# Side-chain changes in a nanobody directed at an ANTAR domain-containing protein

The target was an ANTAR domain-containing protein from Streptomyces umbrinus, and the sequence used may cover only one of its domains.

Target sequence: MPSREAQQLRRAMKSRPTIDMARGILMTACSCNPDDAWELLVAVSQNSNTKLHEVAEAVVATTTRQEPMPKKFQQHLATALAAGRRD

Starting nanobody, numbered sequentially rather than by an antibody scheme: QVQLVESGGGLVQVGGSLRLSCVVSGSVENFSVMGWYRQAPGKRREMVADIYRLGVEVYAGSVKGRFTISRDNAKKTSYLQMNNVKPEDTGVYYCRLKGNSDYWGQGTQVTVSS

A model of the two together, with the target as the first chain:
């Protein structure tokens, strides 16, 4: 049986390309820097109670398969964008 | 080189509706966010609504449920549908385009009368 560390590493390696692609898409779609794009993904993941990888897949699908994001992700993304604009 | 032209402003009665348009001309390579802002006399300019390229819409709390922002990328146009308007909606409405650069229109006056 692989160790917990080995399983966690495998999951991180498996999901990293999708997360990085989602960050790039958000950078251009929301006119934000890489750290902001990361914070948007994390906020949507936390507020929708959804794994970061699954949120990232939904973002990537808007581009690669032209699939709309689930409404709950759109709503949480809108909230996160509004919070960043308080200034 | 890039110009934003607002139209559709004017006088509207309380409870009425008005639709603002903003046409973007010139070459714009990154077209991430189109928005509408407003400024009442003696007050700071405030955000009314933004629409992002992914279709996400963000609204100020004071207009949520009453105003709808939309965009037509083929026409390079942003729209603000103002419904059930209130006296506090009176002001100059500015179109904003944010991408690689930040662009503003000259504004269009909206006046809500009772």
């Amino acid at each position: 049986m692989p160790s917990r560390e080995a399983q966690q590493l495998r999951r991180a390696m498996k999901s990293r390309p999708t997360i990085d692609m989602a960050r790039g898409i958000l950078m251009t779609a929301c006119s934000c820097n890489p750290d902001d794009a990361w914070e948007l993904l994390v906020a949507v993941s936390q507020n929708s109670n959804t794994k970061l990888h699954e949120v990232a897949e939904a973002v990537v699908a808007t581009t690669t398969r032209q699939e709309p994001m689930p409404k709950k992700f759109q709503q949480h993304l809108a909230t996160a964008l509004a919070a960043g604009r308080r200034d | 080189q890039v110009q934003l032209v607002e139209s559709g402003g004017g006088l509207v009665q309380v409870g009425g509706s008005l639709r603002l348009s903003c046409v973007v001309s010139g070459s714009v390579e990154n077209f991430s966010v189109m928005g509408w802002y407003r400024q009442a006399p003696g007050k700071r300019r405030e955000m009314v609504a933004d629409i992002y390229r992914l279709g996400v819409e963000v609204y100020a709390g004071s207009v949520k449920g009453r105003f709808t922002i939309s965009r037509d990328n083929a026409k390079k146009t942003s729209y603000l549908q103002m419904n059930n308007v209130k006296p506090e909606d009176t002001g100059v409405y500015y179109c904003r385009l944010k991408g690689n650069s930040d662009y503003w229109g000259q504004g269009t006056q909206v006046t809500v009368s009772s």

All structures described here were predicted, and every statement about binding rests on a computed assessment of those interfaces rather than on measurement.

## Binder positions 96 and 52

The first candidate carried R96E in CDR3 and ranked about level with the starting design, which served as the initial reference. The mutation reversed the charge of the binder's Arg96, but the model could not place the nanobody confidently on the target with either residue. There were thus no reliable contacts to compare, and the reference was retained.

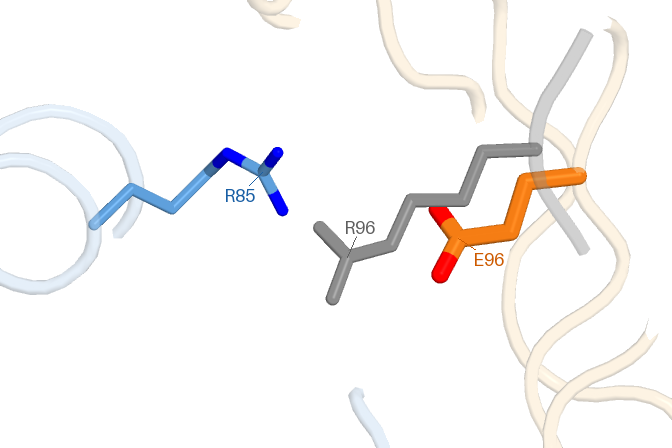
The R96E mutation near target Arg85, with the old side chain in gray, the new one in orange and the target in blue. The close-ups each come from a single predicted structure, whose polar contacts are dashed; the text counts only contacts that most of the models share.

Y52D, in CDR2, came out behind in the prediction. A short, negatively charged side chain replaced the large aromatic ring of Tyr52, and the binding mode remained undefined. Contacts could not account for the decline, and the mutation was dropped.

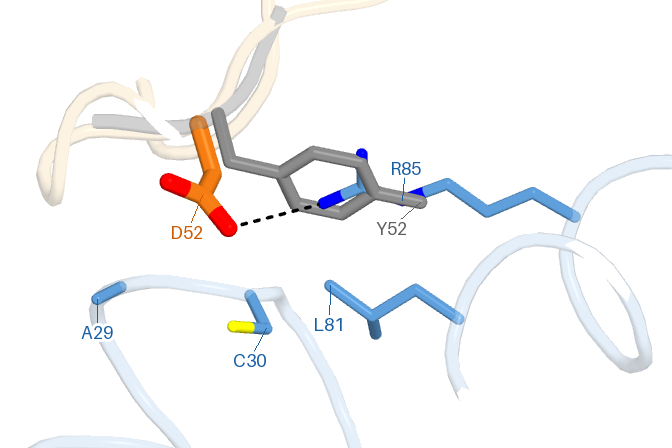
Y52D shown with target Ala29, Cys30, Leu81 and Arg85.

Y52I was predicted to improve binding and became the reference. The nanobody now took up a confident pose, in which Ile52 rested against Cys30 and Leu81 of the target. These residues come from separate helices and together offer a nonpolar surface. Taken together, the residues tried here suggested a site suited to a compact hydrophobic group: tyrosine may have been too bulky, and aspartate would have been costly to strip of water.

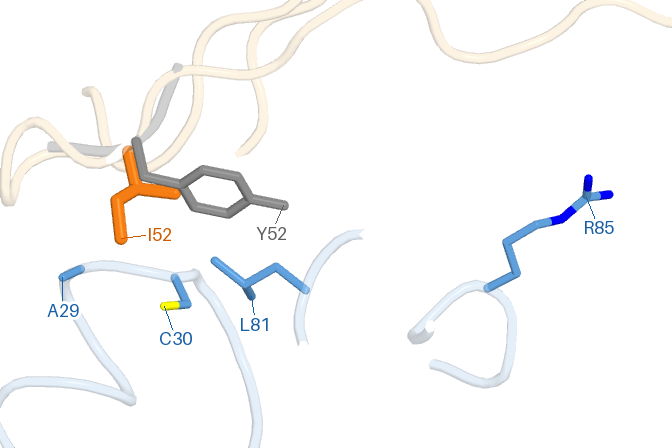
Y52I shown with target Ala29, Cys30, Leu81 and Arg85.

## CDR3 and the target loop at Ser31

G99A made no appreciable difference to the ranking and was not kept. In the reference, the backbone of the binder's Gly99 formed a hydrogen bond to target Ser31, a loop residue just beyond the helix that ends at Cys30. Ala99 only grazed that serine, so the hydrogen bond appeared to be dispensable.

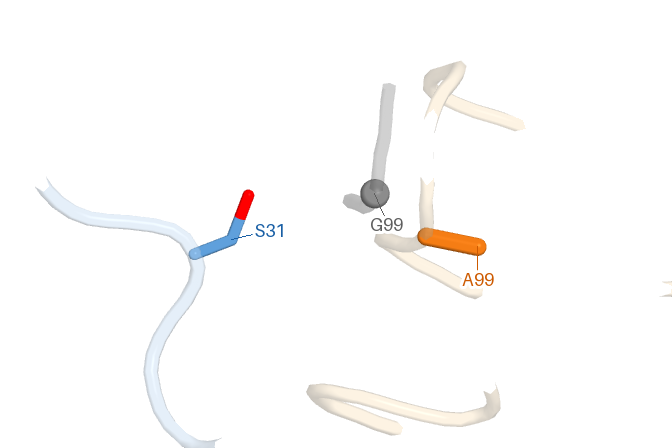
G99A beside target Ser31.

With G99T, predicted binding was again essentially unchanged. Thr99 preserved the backbone hydrogen bond to target Ser31, and its larger, polar side chain added no further contact. Since glycine, alanine and threonine fared alike, position 99 seemed to contribute little through its side chain. Gly99 stayed in the reference.

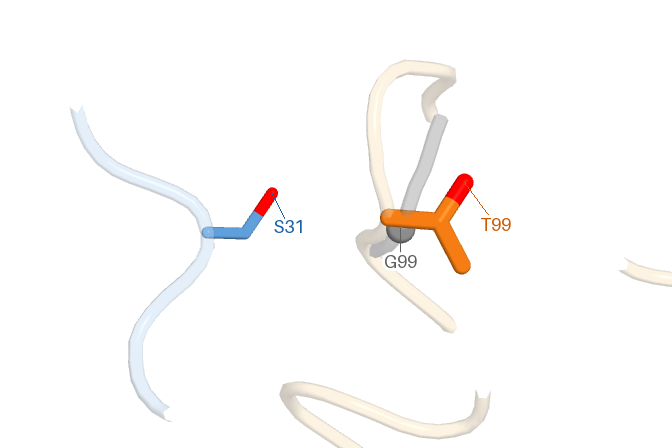
G99T beside target Ser31.

## CDR2 and the target helices

The L54I candidate ranked higher and was adopted as the reference, which now held Y52I+L54I. The binder's Leu54 had lain against target Ala29, whereas Ile54 touched both Ala29 and Thr62, the latter on another helix. Leucine and isoleucine have the same size and similar hydrophobicity, but isoleucine branches closer to the backbone. The gain was therefore probably a matter of shape, with the rearranged carbons fitting better between the two target residues.

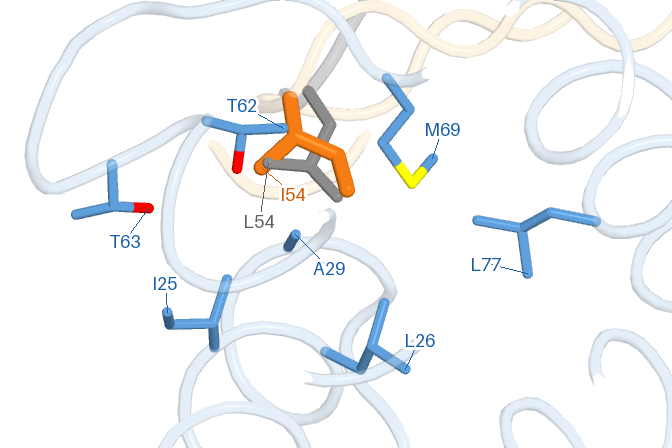
L54I among target Ile25, Leu26, Ala29, Thr62, Thr63, Met69 and Leu77.

R53Q, at the neighbouring CDR2 position, left the nanobody about as likely to bind, by the model. Arg53 had hydrogen-bonded to target Thr28 and lain across Thr28 and Ala29. Gln53 gave up the Thr28 contacts, remained against Ala29 and formed a hydrogen bond from its own backbone to that of Ala29. Either this exchange was roughly even or the arginine's extra reach and charge mattered little. The reference kept Arg53.

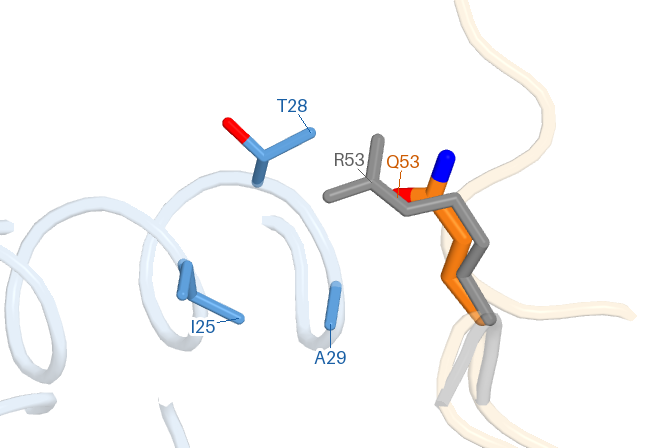
R53Q with target Ile25, Thr28 and Ala29.

D50T, also in CDR2, was predicted to impair binding severely. The binder's Asp50 had formed a salt bridge with target Arg85, and with threonine in its place the model no longer found a confident pose. Threonine can make hydrogen bonds but has no negative charge to pair with a guanidinium group. The result suggested that this ion pair helped fix the nanobody's position on the target, and Asp50 was retained.

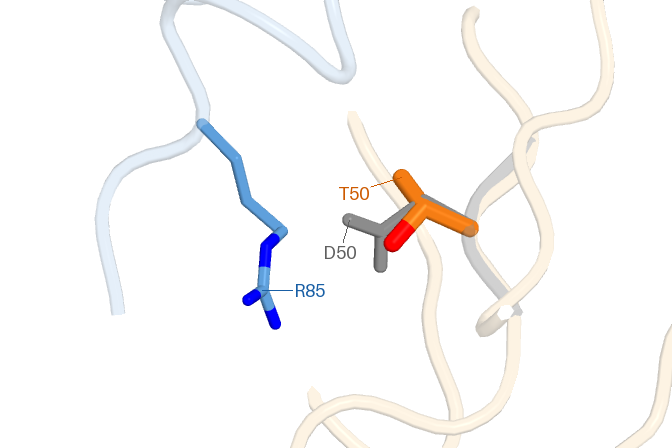
D50T opposite target Arg85.

The I54T candidate fell far behind the reference and was discarded. The contacts of Ile54 with target Ala29 and Thr62 gave way to an uncertain placement of the whole nanobody. Threonine shares isoleucine's branching at the β-carbon, but it is shorter and carries a hydroxyl group. Branching alone was evidently insufficient, and the site probably also required the nonpolar bulk that both leucine and isoleucine supplied.

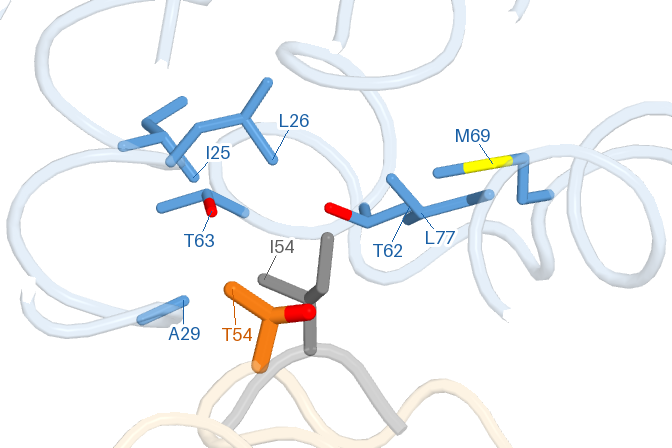
I54T among target Ile25, Leu26, Ala29, Thr62, Thr63, Met69 and Leu77.

## CDR1 and the target segment from Thr28 to Ser31

F31I, in CDR1, had no clear effect on predicted binding. Neither the binder's Phe31 nor the isoleucine that replaced it made a consistent contact with the target. Exchanging one hydrophobic side chain for another apparently mattered little away from the contact surface, and the reference stood.

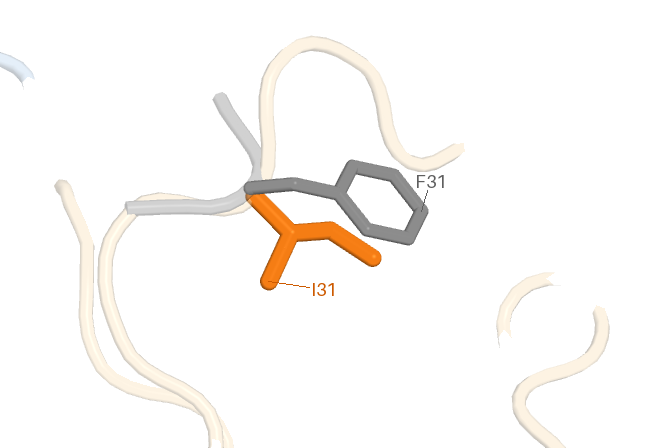
F31I, with no target residue near enough to be drawn.

S32G came out ahead in the prediction and was carried forward, giving a reference of Y52I+L54I+S32G. The binder's Ser32 had hydrogen-bonded to the backbone of target Thr28 and pressed against target Ser31, while Gly32 only brushed Thr28, Ala29 and Ser31. In CDR3, the backbone hydrogen bond to target Ser31 passed from Gly99 to Lys98.

The contacts at position 32 did not themselves explain the gain, since they became sparser. One possibility was that glycine, which lacks a side chain and allows more backbone conformations, let CDR1 and CDR3 settle more comfortably around the target loop. The candidate showed that a hydrogen bond in a model is not always worth preserving.

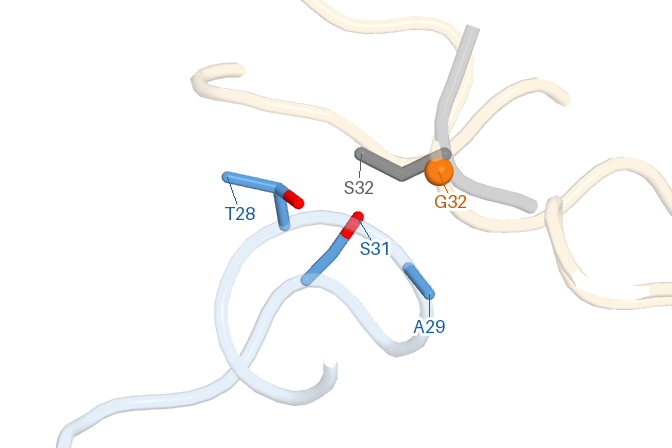
S32G with target Thr28, Ala29 and Ser31.

## CDR2 side chains and a position in CDR1

I54L, which restored the original CDR2 residue in the new background, ranked lower and was not kept. Leu54 still met target Ala29 but lost the contact that Ile54 made with Thr62. This mirrored the earlier comparison and showed that the preference for isoleucine held with either serine or glycine at binder position 32. It also strengthened the inference that reaching Thr62 was useful.

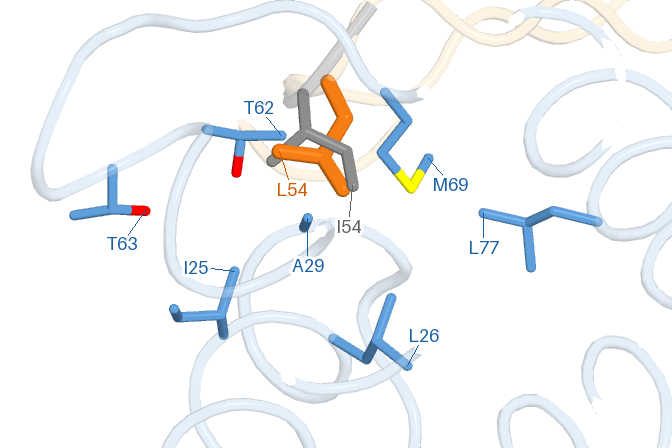
I54L among target Ile25, Leu26, Ala29, Thr62, Thr63, Met69 and Leu77.

V58L made the nanobody much less likely to bind, by the model. Val58, in CDR2, sat against Ala78, Leu81 and Ala82 on one face of a target helix, and Leu58 touched the same residues. The new feature lay elsewhere, as the binder's Arg96 now came close to target Arg85 and brought like charges together.

The unchanged partners at position 58 gave no direct reason for so large a loss. The longer leucine may have fitted poorly against the shallow, alanine-rich surface and nudged the nanobody towards the unfavourable arginine pairing. Val58 remained in the reference.

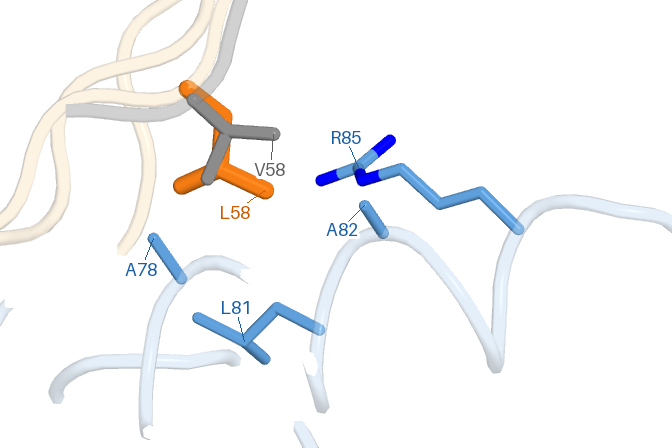
V58L with target Ala78, Leu81, Ala82 and Arg85.

The V28I candidate, altered in CDR1, ranked much as the reference did. The binder's Val28 had no persistent contact with the target, and lengthening it by one carbon created none. Like binder position 31, this site appeared indifferent to a conservative hydrophobic exchange, and the mutation was set aside.

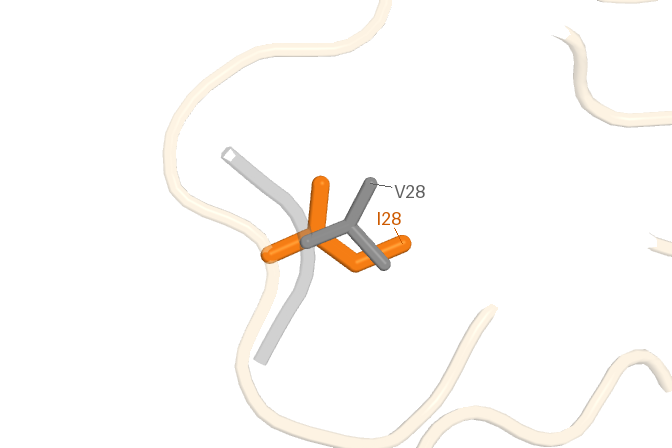
V28I, with no target residue within drawing distance.

## The surroundings of target Arg85

R96W was predicted to improve binding greatly and joined the reference. The binder's Arg96, in CDR3, had made no stable contact with the target, whereas Trp96 packed against target Arg85. The backbone of Gly32 also gained a hydrogen bond to target Ser31.

An indole ring offers a broad surface for an arginine to lie on and can interact favourably with its positive charge, which plausibly explained the gain. Removing a positive charge near Arg85 may have helped as well. Glutamate had removed it without benefit, although that candidate was tested before the nanobody had a confident pose and was not a direct comparison.

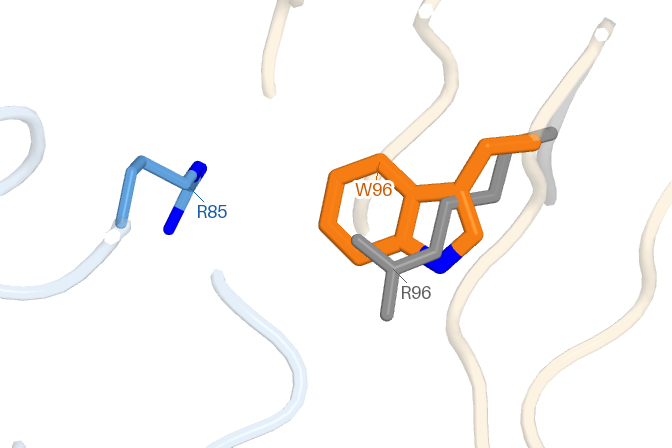
R96W beside target Arg85.

D50T, introduced this time with Trp96 present, came out behind in the prediction. Asp50 had both packed against target Arg85 and formed the salt bridge with it. Thr50 did neither and instead touched target Ala78 as the nanobody shifted. In the altered pose, the binder's Asn30 hydrogen-bonded to the backbone of target Thr28 and rested on Ser31, while the framework residue Tyr37 hydrogen-bonded to the backbone of target Ala83.

These additions did not make up for the losses, which included the Gly32 hydrogen bond to target Ser31 and the packing of Ile52 against Cys30 and Leu81. The penalty was milder than before, perhaps because the mutations acquired in between supported an alternative pose. Both backgrounds nevertheless pointed to Asp50 as an anchor, and it was retained.

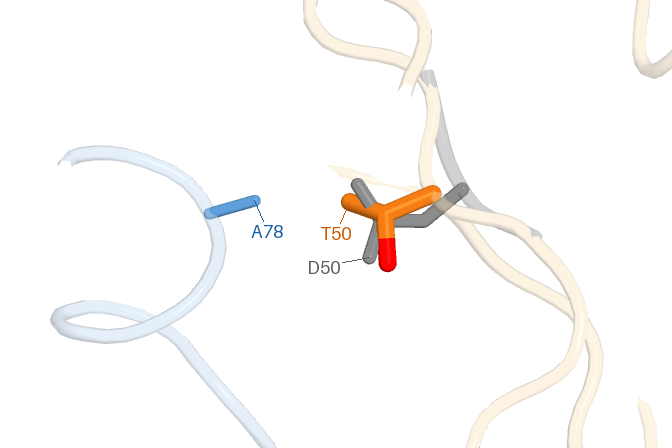
D50T with target Ala78, the previous binder being superimposed on the new pose.

## What the target asked of a binder

The best design carried S32G+Y52I+L54I+R96W. It ranked far above the starting nanobody and had a confidently predicted interface.

Sequence of this design: QVQLVESGGGLVQVGGSLRLSCVVSGSVENFGVMGWYRQAPGKRREMVADIIRIGVEVYAGSVKGRFTISRDNAKKTSYLQMNNVKPEDTGVYYCWLKGNSDYWGQGTQVTVSS

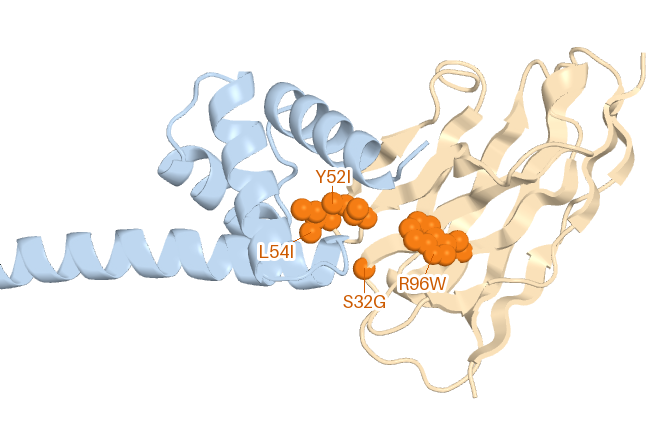
The whole final complex, with the target in pale blue, the binder in pale orange and the side chains that differ from the start as orange spheres.

The predictions favoured an interface carried mainly by CDR2, with closely fitting aliphatic side chains on the target helices. Isoleucine was preferred at binder position 52, against target Cys30 and Leu81, and at position 54, against Ala29 and Thr62. Valine suited position 58, against Ala78, Leu81 and Ala82. The binder's Val33 also met target Cys30, and Val56 met Gln74, Leu77 and Ala78, although neither position was varied.

Target Arg85 was best served by a negative charge at binder position 50 and a broad aromatic ring at position 96, with the untested framework residue Met47 adding further packing. At the target's Ser31 loop, the predictions favoured glycine at binder position 32, whose backbone joined that of Lys98 in hydrogen bonding to the serine. Binder positions 28, 31, 53 and 99 tolerated the replacements tried but gained nothing from them.

The choices to avoid, by the model, were tyrosine or aspartate at binder position 52, threonine or, less severely, leucine at 54, the longer leucine at 58, and loss of the Asp50 salt bridge. A positive charge close to target Arg85 also appeared undesirable, although that evidence was indirect.